# Fitting a minibinder to the strands of CheD

An arginine on one of the target's strands is the landmark of this site, offering a charged tip for hydrogen bonds and a long stem to lean against. The target is the probable chemoreceptor glutamine deamidase CheD from Salinisphaera, and the binder is a 63-residue miniprotein. All structures and binding outcomes here are computational estimates, and none has been measured.

Target sequence: MSVAAPDLATRRYVDVHGEVHIKLLPKEYYVTDQPFLLTTVLGSCVAACLRDAAAGVGGMNHFMLPDNGDAESERIRSMIYGGHAMNRLVDELIALGARRERLEAKVFGGANVLADMRIARVGDANAEFVRAYLARARIPILAEDLGGAWPRQLQYRATTGEARVRRLRVVESALAERERGLARQAAMPGASA

Starting binder: MDKKKLREIVENTMDGMSKKLKKKGFKKLDELIKKYPDDEKKVLKELKKALDKIMPPYFYRVK

This is the structural model for those sequences.
Amino acid sequence: MSVAAPDLATRRYVDVHGEVHIKLLPKEYYVTDQPFLLTTVLGSCVAACLRDAAAGVGGMNHFMLPDNGDAESERIRSMIYGGHAMNRLVDELIALGARRERLEAKVFGGANVLADMRIARVGDANAEFVRAYLARARIPILAEDLGGAWPRQLQYRATTGEARVRRLRVVESALAERERGLARQAAMPGASA
Amino acid sequence: MDKKKLREIVENTMDGMSKKLKKKGFKKLDELIKKYPDDEKKVLKELKKALDKIMPPYFYRVK
């Protein structure tokens, strides 16, 4: 029950252009064969967008930390952590008809939006993790926008693979609060200092 | 005309943006509702143009 798919009653919306969006918050994922725009806002977190173009299915996750670094990571199975978030996204795409060998990826996020959090560098760790995961899985990364010092608004159309990013100049207060919490969690005992 | 829906559209379209920018978006919506009180489609069409001018442009577009 640790899997967090969004509640479509509150997350599905139609924008000013008539496009249907599925909004993802941290720890969530979504897969679909419909021409939805999967949308999320990223600070230090990473969204991995995966697609099988031949099967016409795609999806996105939003993970907050790389692996948790302990022997219990598979047992905990938390969408906070990149390993589980990536495994779950791949598995759900396969369940919807994708083939692993046809998966392609686009990855976004991994920023350092709070300048004074230099020792935590959660964004860099997430970016390193997702690249390593996809390389090990032999899933090609067709595009990326990782790192930097700005939050991102990401939109990904699951059935075409098109991605669009707005770089935001101001760290909105709820995002800043979330980033401070992540930096504190990453600095706790057992985390790489 | 469903004003709650229209306000949700502005809020979600501008997700992650500053309170100042969102305030500009809501102000434009209010102005358009006053100008076209019986034409929700016209309000949406004009809102699209207004929000595209207010929001940061897409930095990155990958097909």

That arginine is the target's Arg166. The binder's C-terminal tail runs alongside it, pairing backbone to backbone with target Ala163 and Val165, while binder helices 1 and 3 meet target Val16. Each trial modifies the running best, initially the starting binder.

## The tail and the loop after helix 1

Trial 1 puts phenylalanine in place of Leu47, alanine in place of Asp52, glutamine in place of Tyr58 and valine in place of Phe59. Leu47 rests on target Val16, and Asp52 has no regular partner. Tyr58 hydrogen-bonds to target Gln155, Arg164 and Arg166, while Phe59 pairs with target Val165 and leans on Arg167.

The predicted effect on binding is detrimental. Val59 keeps the old contacts, but Phe47 only grazes Val16, and Gln58 touches Arg164 and Arg166 without the hydrogen bonds. Either loss could matter, and the trial cannot separate them.

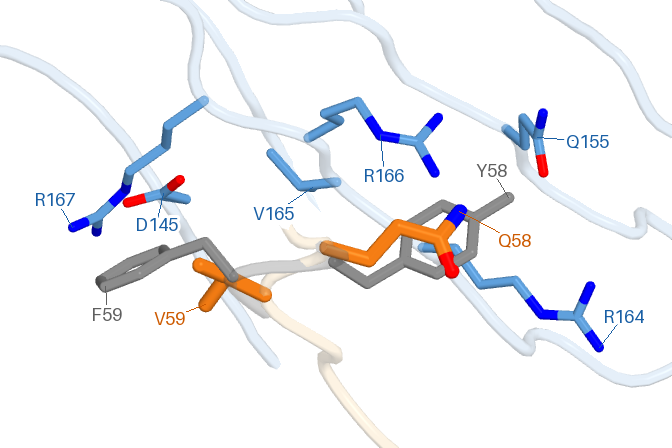
Glutamine in place of Tyr58 and valine in place of Phe59 near target Gln155 and Arg164 to Arg167, with old side chains gray, new ones orange and target residues blue. Throughout, dashed lines are the polar contacts of just the one model drawn; the text follows the consensus of the predictions, so the two can differ.

Trial 2 uses glutamine in place of Ile9, asparagine in place of Asp15, phenylalanine in place of Leu47 and valine in place of Tyr60. Ile9 and Leu47 both touch target Val16, Asp15 forms a salt bridge with target Lys23, and Tyr60 lies against target Phe108 and Val165.

The computed verdict is strongly detrimental, and no reliable binding pose emerges. Removing a charge while disturbing two hydrophobic patches may be too much at once.

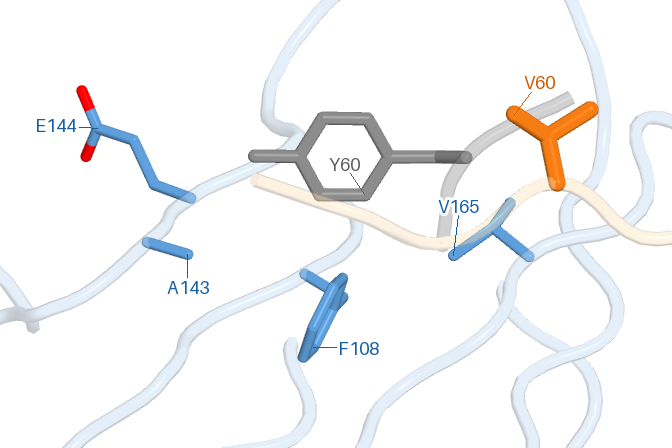
Valine in place of Tyr60, with target Phe108, Ala143, Glu144 and Val165.

Trial 3 brings isoleucine in place of Asn12, arginine in place of Thr13, and histidine in place of both Gly16 and Met17. The backbones of Asn12 and Thr13 hydrogen-bond to target Tyr13 and Gln153 respectively. Gly16 skims the surface, and Met17 sits on target Leu168.

This set sharply weakens predicted affinity, leaving the binder's placement uncertain. Extra bulk may crowd the helix end and loop, though no single swap can be blamed.

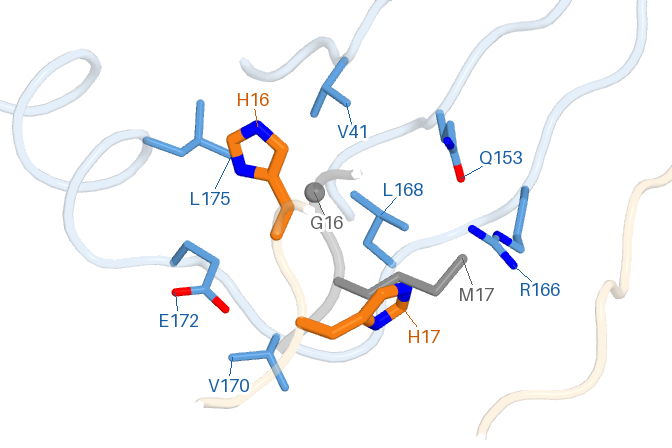
Histidine in place of Gly16 and Met17, near target Val41, Gln153, Arg166 and Leu168.

Trial 4 tests only phenylalanine in place of Met17, the loop residue touching target Leu168. Predicted affinity stands about level with that of the running best. The ring keeps Leu168 and also reaches target Arg166, but the added contact brings no evident gain, and methionine stays.

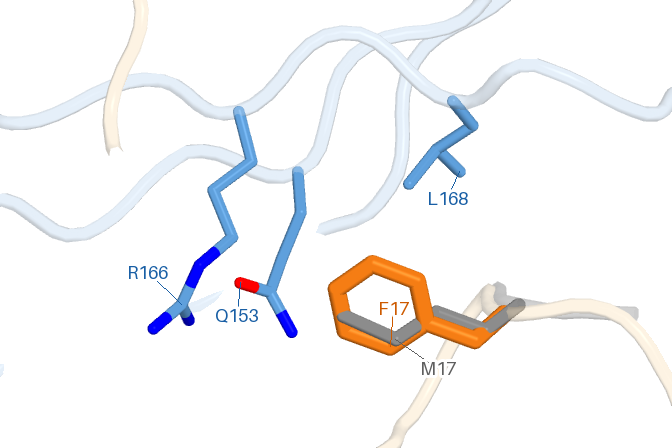
Phenylalanine in place of Met17, with target Gln153, Arg166 and Leu168.

Trial 5 puts methionine in place of Phe59, which pairs with target Val165 and rests on Arg167. Were the binder to take this swap, the expected result would be little change in binding. Met59 makes the same contacts, although neighboring Tyr60 stops packing against Val165. Backbone pairing needs no ring, which may explain the tolerance.

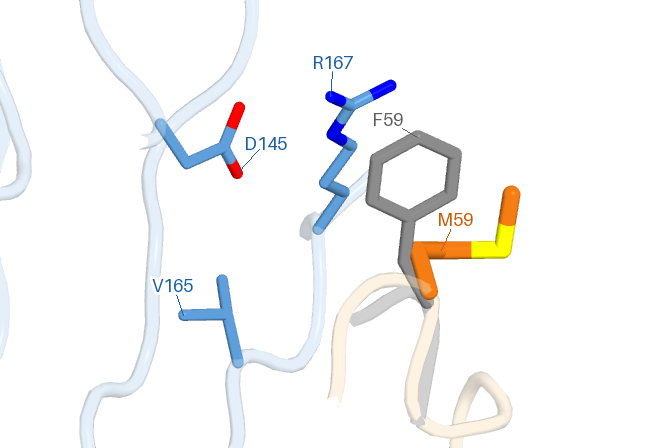
Methionine in place of Phe59, with target Asp145, Val165 and Arg167.

Trial 6 tries isoleucine in place of Val62, which touches target Lys106 and Ala143 and hydrogen-bonds through its backbone to Lys106 and Ala163. The variant is predicted to roughly match the running best. Ile62 gives up Ala143 and the Lys106 hydrogen bond but still packs against Lys106 and pairs with Ala163. Both side chains are beta-branched and suit an extended chain. The starting binder remains the running best.

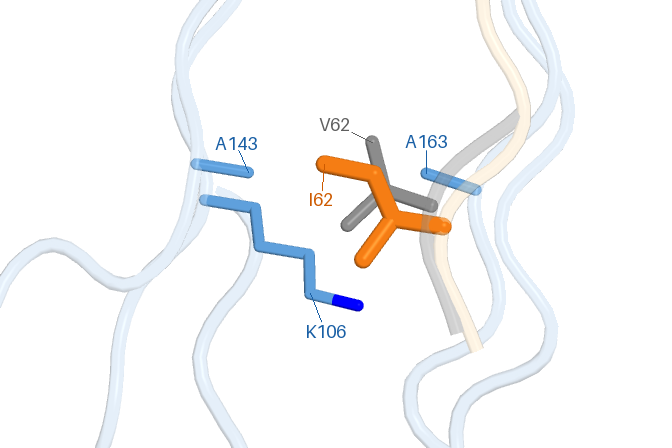
Isoleucine in place of Val62, with target Lys106, Ala143 and Ala163.

## Helices 2 and 3

Trial 7 puts arginine in place of Leu47, helix 3's hydrophobic contact with target Val16. The modelled effect on binding is detrimental. Arg47 finds no lasting partner, and binder Lys48 stops packing against target Val16 and His17. Binder Tyr58 also loses its hydrogen bond to Gln155, while Gly16 gains one to target Ser173. A long, charged side chain probably makes a poor cover for a valine.

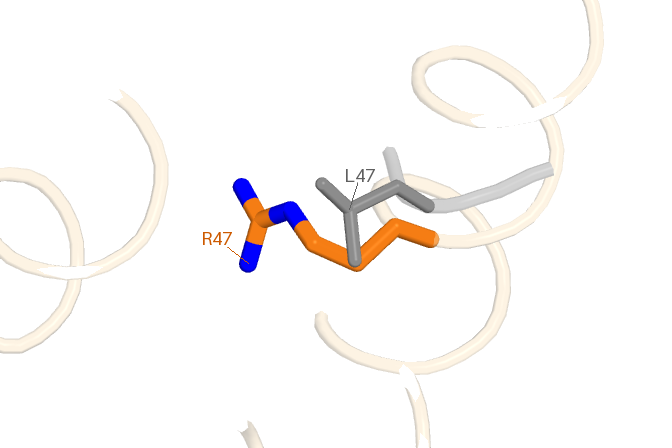
Arginine in place of Leu47, with the old binder overlaid on the new pose and no target residue near enough to draw.

Trial 8 uses isoleucine in place of Leu21, a helix 2 residue with no consistent target contact. The computed verdict is beneficial, and this becomes the running best.

Ile21 makes no consistent contact either, but helix 1 engages differently. Binder Asn12 and Thr13 now hydrogen-bond to the backbones of target Val14 and Val16 respectively, and Thr13 touches target Asp15. Thr13's bond to Gln153 and binder Asp15's contact with target Val41 disappear. The effect is presumably indirect, perhaps through altered packing within the binder.

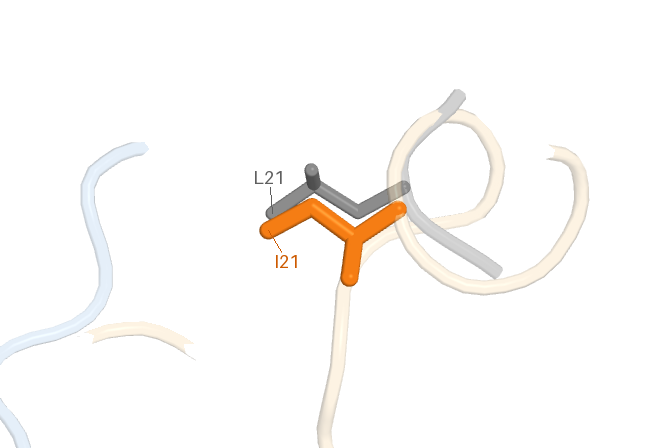
Isoleucine in place of Leu21, with no target residue near enough to draw.

## Around the target's Arg164 and Arg166

Trial 9 puts glutamate in place of Arg61, which forms a salt bridge with target Glu162 and lies against the like-charged Arg164. The swap weakens predicted affinity. Glu61 still touches Arg164, but the salt bridge is gone, as is binder Asn12's bond to target Val14. In this pose, keeping the Glu162 partner may matter more than relieving repulsion from Arg164.

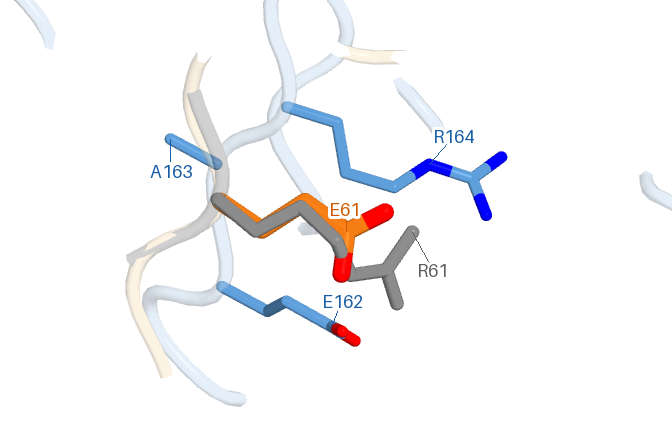
Glutamate in place of Arg61, with target Glu162, Ala163 and Arg164.

Trial 10 returns to phenylalanine in place of Met17, which touches target Leu168, now with Ile21 present. Predicted affinity stands far below that of the running best.

Phe17 again reaches Arg166 and Leu168, and binder Phe59 gains contact with Val165 and Arg166. However, binder Pro56 stops packing on Arg166, Tyr58 loses its hydrogen bond to it, and Asn12 loses its bond to Val14. The ring may compete for space around the arginine, though trial 4 shows that any such cost depends on the surrounding sequence.

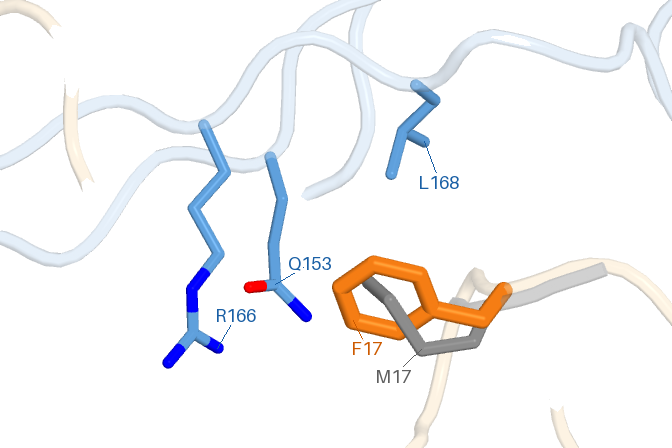
Phenylalanine in place of Met17 in the Ile21 binder, with target Gln153, Arg166 and Leu168.

Trial 11 combines phenylalanine in place of Met17, alanine in place of Pro56, tryptophan in place of Phe59 and glutamate in place of Arg61. On the target, Met17 touches Leu168, Pro56 packs and hydrogen-bonds with Arg166, Phe59 meets Val165 and Arg167, and Arg61 bridges to Glu162.

Were the binder to take all four, the predicted result would be a large improvement in binding. They are carried forward together.

The pose shifts. Trp59 gives up its backbone pairing and spreads over target Gln153, Gln155, Arg164, Val165 and Arg166. Phe17 leans on Arg166, Ala56 has no steady contact, and Glu61 hardly reaches the target. Binder Gly16 gains a backbone hydrogen bond to Arg166, and binder Asp15 engages target Tyr13, while contacts with target Val170 and Glu172 lapse.

A broad indole suits the flat amides and long arginine stems here, so tryptophan is a plausible contributor, but it is never tested alone. Notice that two of these swaps were each predicted to hurt this same parent.

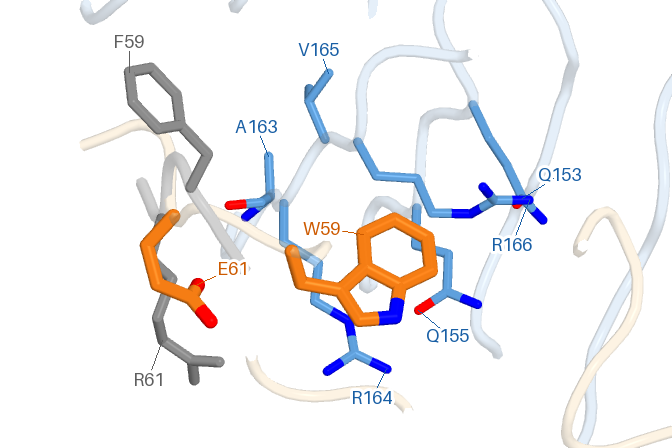
Tryptophan in place of Phe59 and glutamate in place of Arg61 near target Gln153, Gln155 and Ala163 to Arg166, with the old binder overlaid on the new pose.

Trial 12 restores arginine in place of Glu61, which only brushes target Ala163 and Arg164. In the prediction, it about matches the running best. The Glu162 salt bridge returns without apparent benefit, suggesting that the shifted pose depends little on this charge. Glutamate stays.

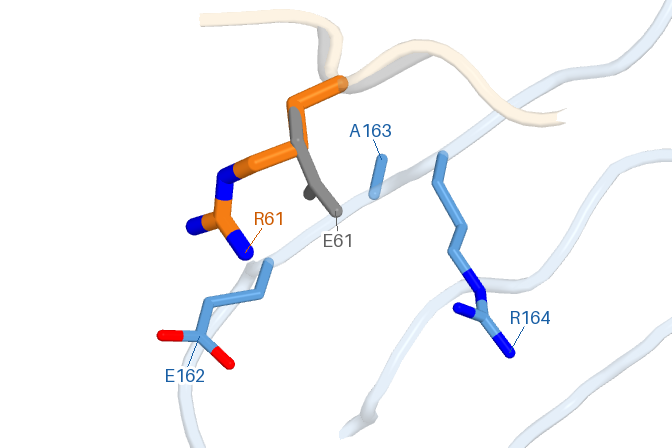
Arginine in place of Glu61, with target Glu162, Ala163 and Arg164.

Trial 13 puts isoleucine in place of Tyr60, which now hydrogen-bonds to target Asp145 and Arg167, packs against Asp145 and Val165, and pairs with the Val165 backbone. The predicted effect on binding is essentially neutral. Ile60 keeps only the pairing, while binder Glu61 and Val62 settle against Arg164 and Ala163 respectively. Those gains may compensate, or the backbone may be what counts here. Tyrosine is retained.

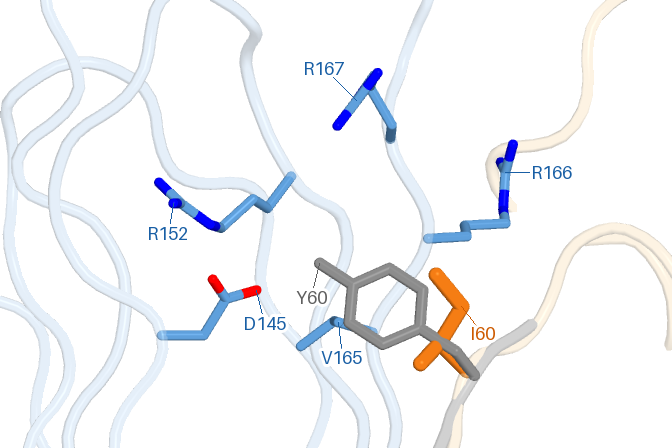
Isoleucine in place of Tyr60, with target Asp145, Arg152 and Val165 to Arg167.

## The Val16 patch and the tail

Trial 14 uses valine in place of Thr13, valine in place of Leu44, methionine in place of Leu47 and arginine in place of Lys48. All four old residues meet target Val16, Leu44 only faintly. Thr13 also bonds to its backbone and touches target Asp15, and Lys48 touches target His17.

The computed verdict is strongly detrimental, with no dependable pose. Valine lacks threonine's hydroxyl, and the other swaps reshape the same patch, so the damage may be shared.

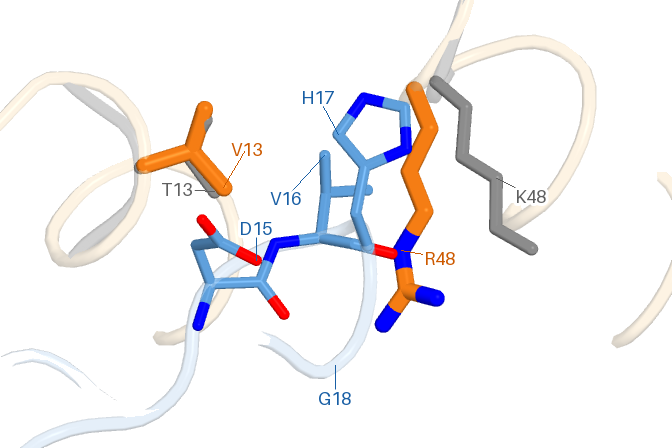
Arginine in place of Lys48 and valine in place of Thr13 near target Asp15 to Gly18, with the variant overlaid on the earlier pose.

Trial 15 tries serine in place of Glu61, at the fringe of target Ala163 and Arg164. This leaves predicted affinity much as it is. Serine is just as loosely engaged, so the negative charge seems dispensable.

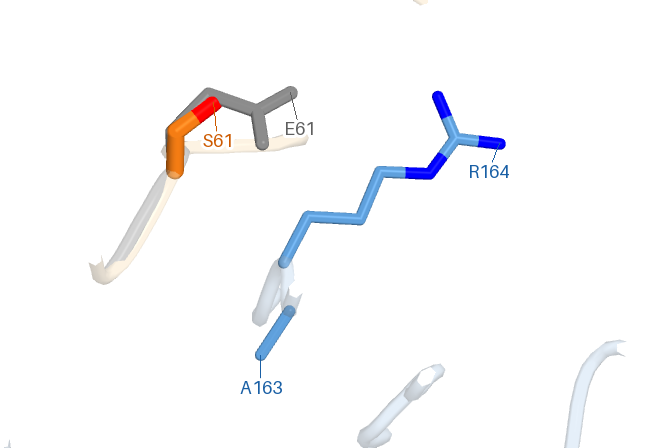
Serine in place of Glu61, with target Ala163 and Arg164.

Trial 16 puts histidine in place of the same lightly engaged Glu61. Expected affinity stands roughly level with that of the running best. The ring rests on target Arg164 without a clear gain, again suggesting a permissive position. Neither serine nor histidine is kept.

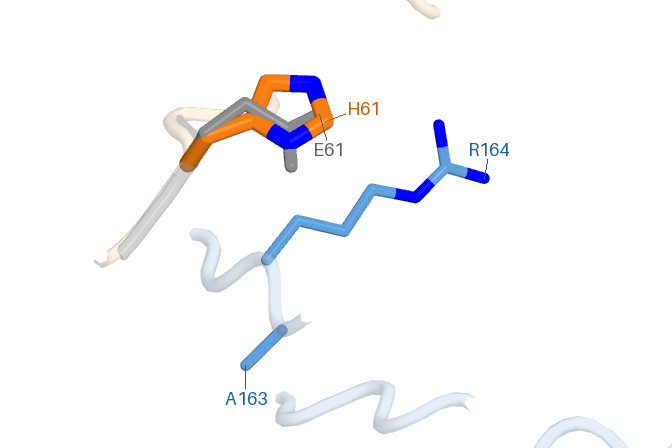
Histidine in place of Glu61, with target Ala163 and Arg164.

Trial 17 brings methionine in place of Asn12, glutamate in place of Phe17, phenylalanine in place of Lys48 and aspartate in place of Trp59. On the target, Asn12 touches Tyr13 and bonds to Val14, Phe17 leans on Arg166, Lys48 meets Val16 and His17, and Trp59 covers the surface from Gln153 across to Arg166.

Were the binder to take this set, the predicted result would be weaker binding. The pose moves. Met12 touches target Arg11 and Tyr13, Glu17 touches Leu168, and Phe48 lies over target Tyr13, Asp15 and Val16. Asp59 pairs with Val165 and forms a salt bridge with Arg167. These contacts apparently fail to repay the lost aromatic packing and helix 1's lost bonds to the target backbone.

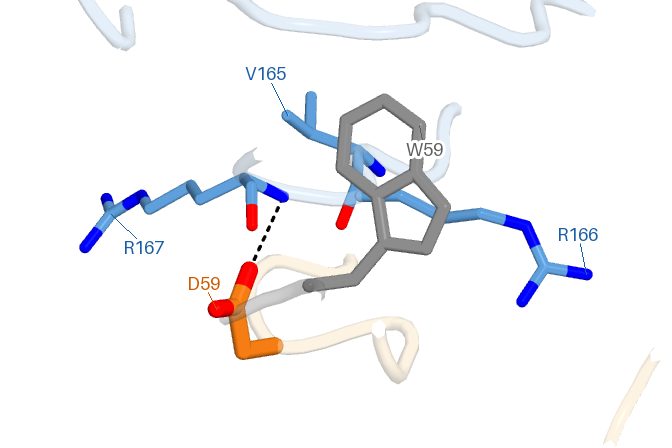
Aspartate in place of Trp59 near target Val165, Arg166 and Arg167, with the old binder overlaid on the new pose.

## What this target wants

The best design overall comes from trial 11, carrying Phe17, Ile21, Ala56, Trp59 and Glu61. Its modelled interface is confident, and it is predicted to bind far better than the start.

Final binder: MDKKKLREIVENTMDGFSKKIKKKGFKKLDELIKKYPDDEKKVLKELKKALDKIMAPYWYEVK

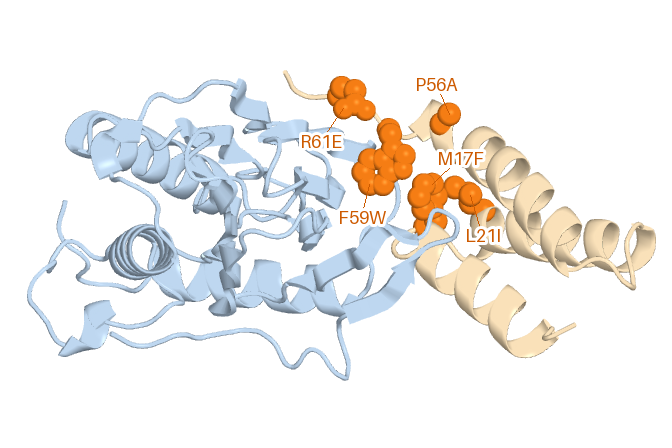
The final complex, with the target pale blue, the binder pale orange and side chains that differ from the start as orange spheres.

Around target Arg166, the predictions favor aromatic packing from binder Phe17, Tyr58 and Trp59, with Gly16 supplying a backbone hydrogen bond. Phe17 and Trp59 are supported only as part of a set that includes Ala56. The tail should stay paired with target Val165 and Ala163 through positions 60 and 62, where isoleucine was tolerated in separate trials. In the final pose, position 61 accepts acidic, basic or neutral polar side chains.

Around target Val16, the favored design uses the aliphatic Ile9, Leu47 and Leu51, with Lys48 and Asp52 reaching target His17. Small polar residues at binder positions 12 and 13 bond to the target backbone, binder Asp15 pairs with target Lys23, and Ile21 appears to help from behind the interface.

The predictions argue against arginine at position 47, against reworking the Val16 patch or the end of helix 1 wholesale, and against a redesign that trades the rings at 17 and 59 for acids, however attractive the target's arginines make that look.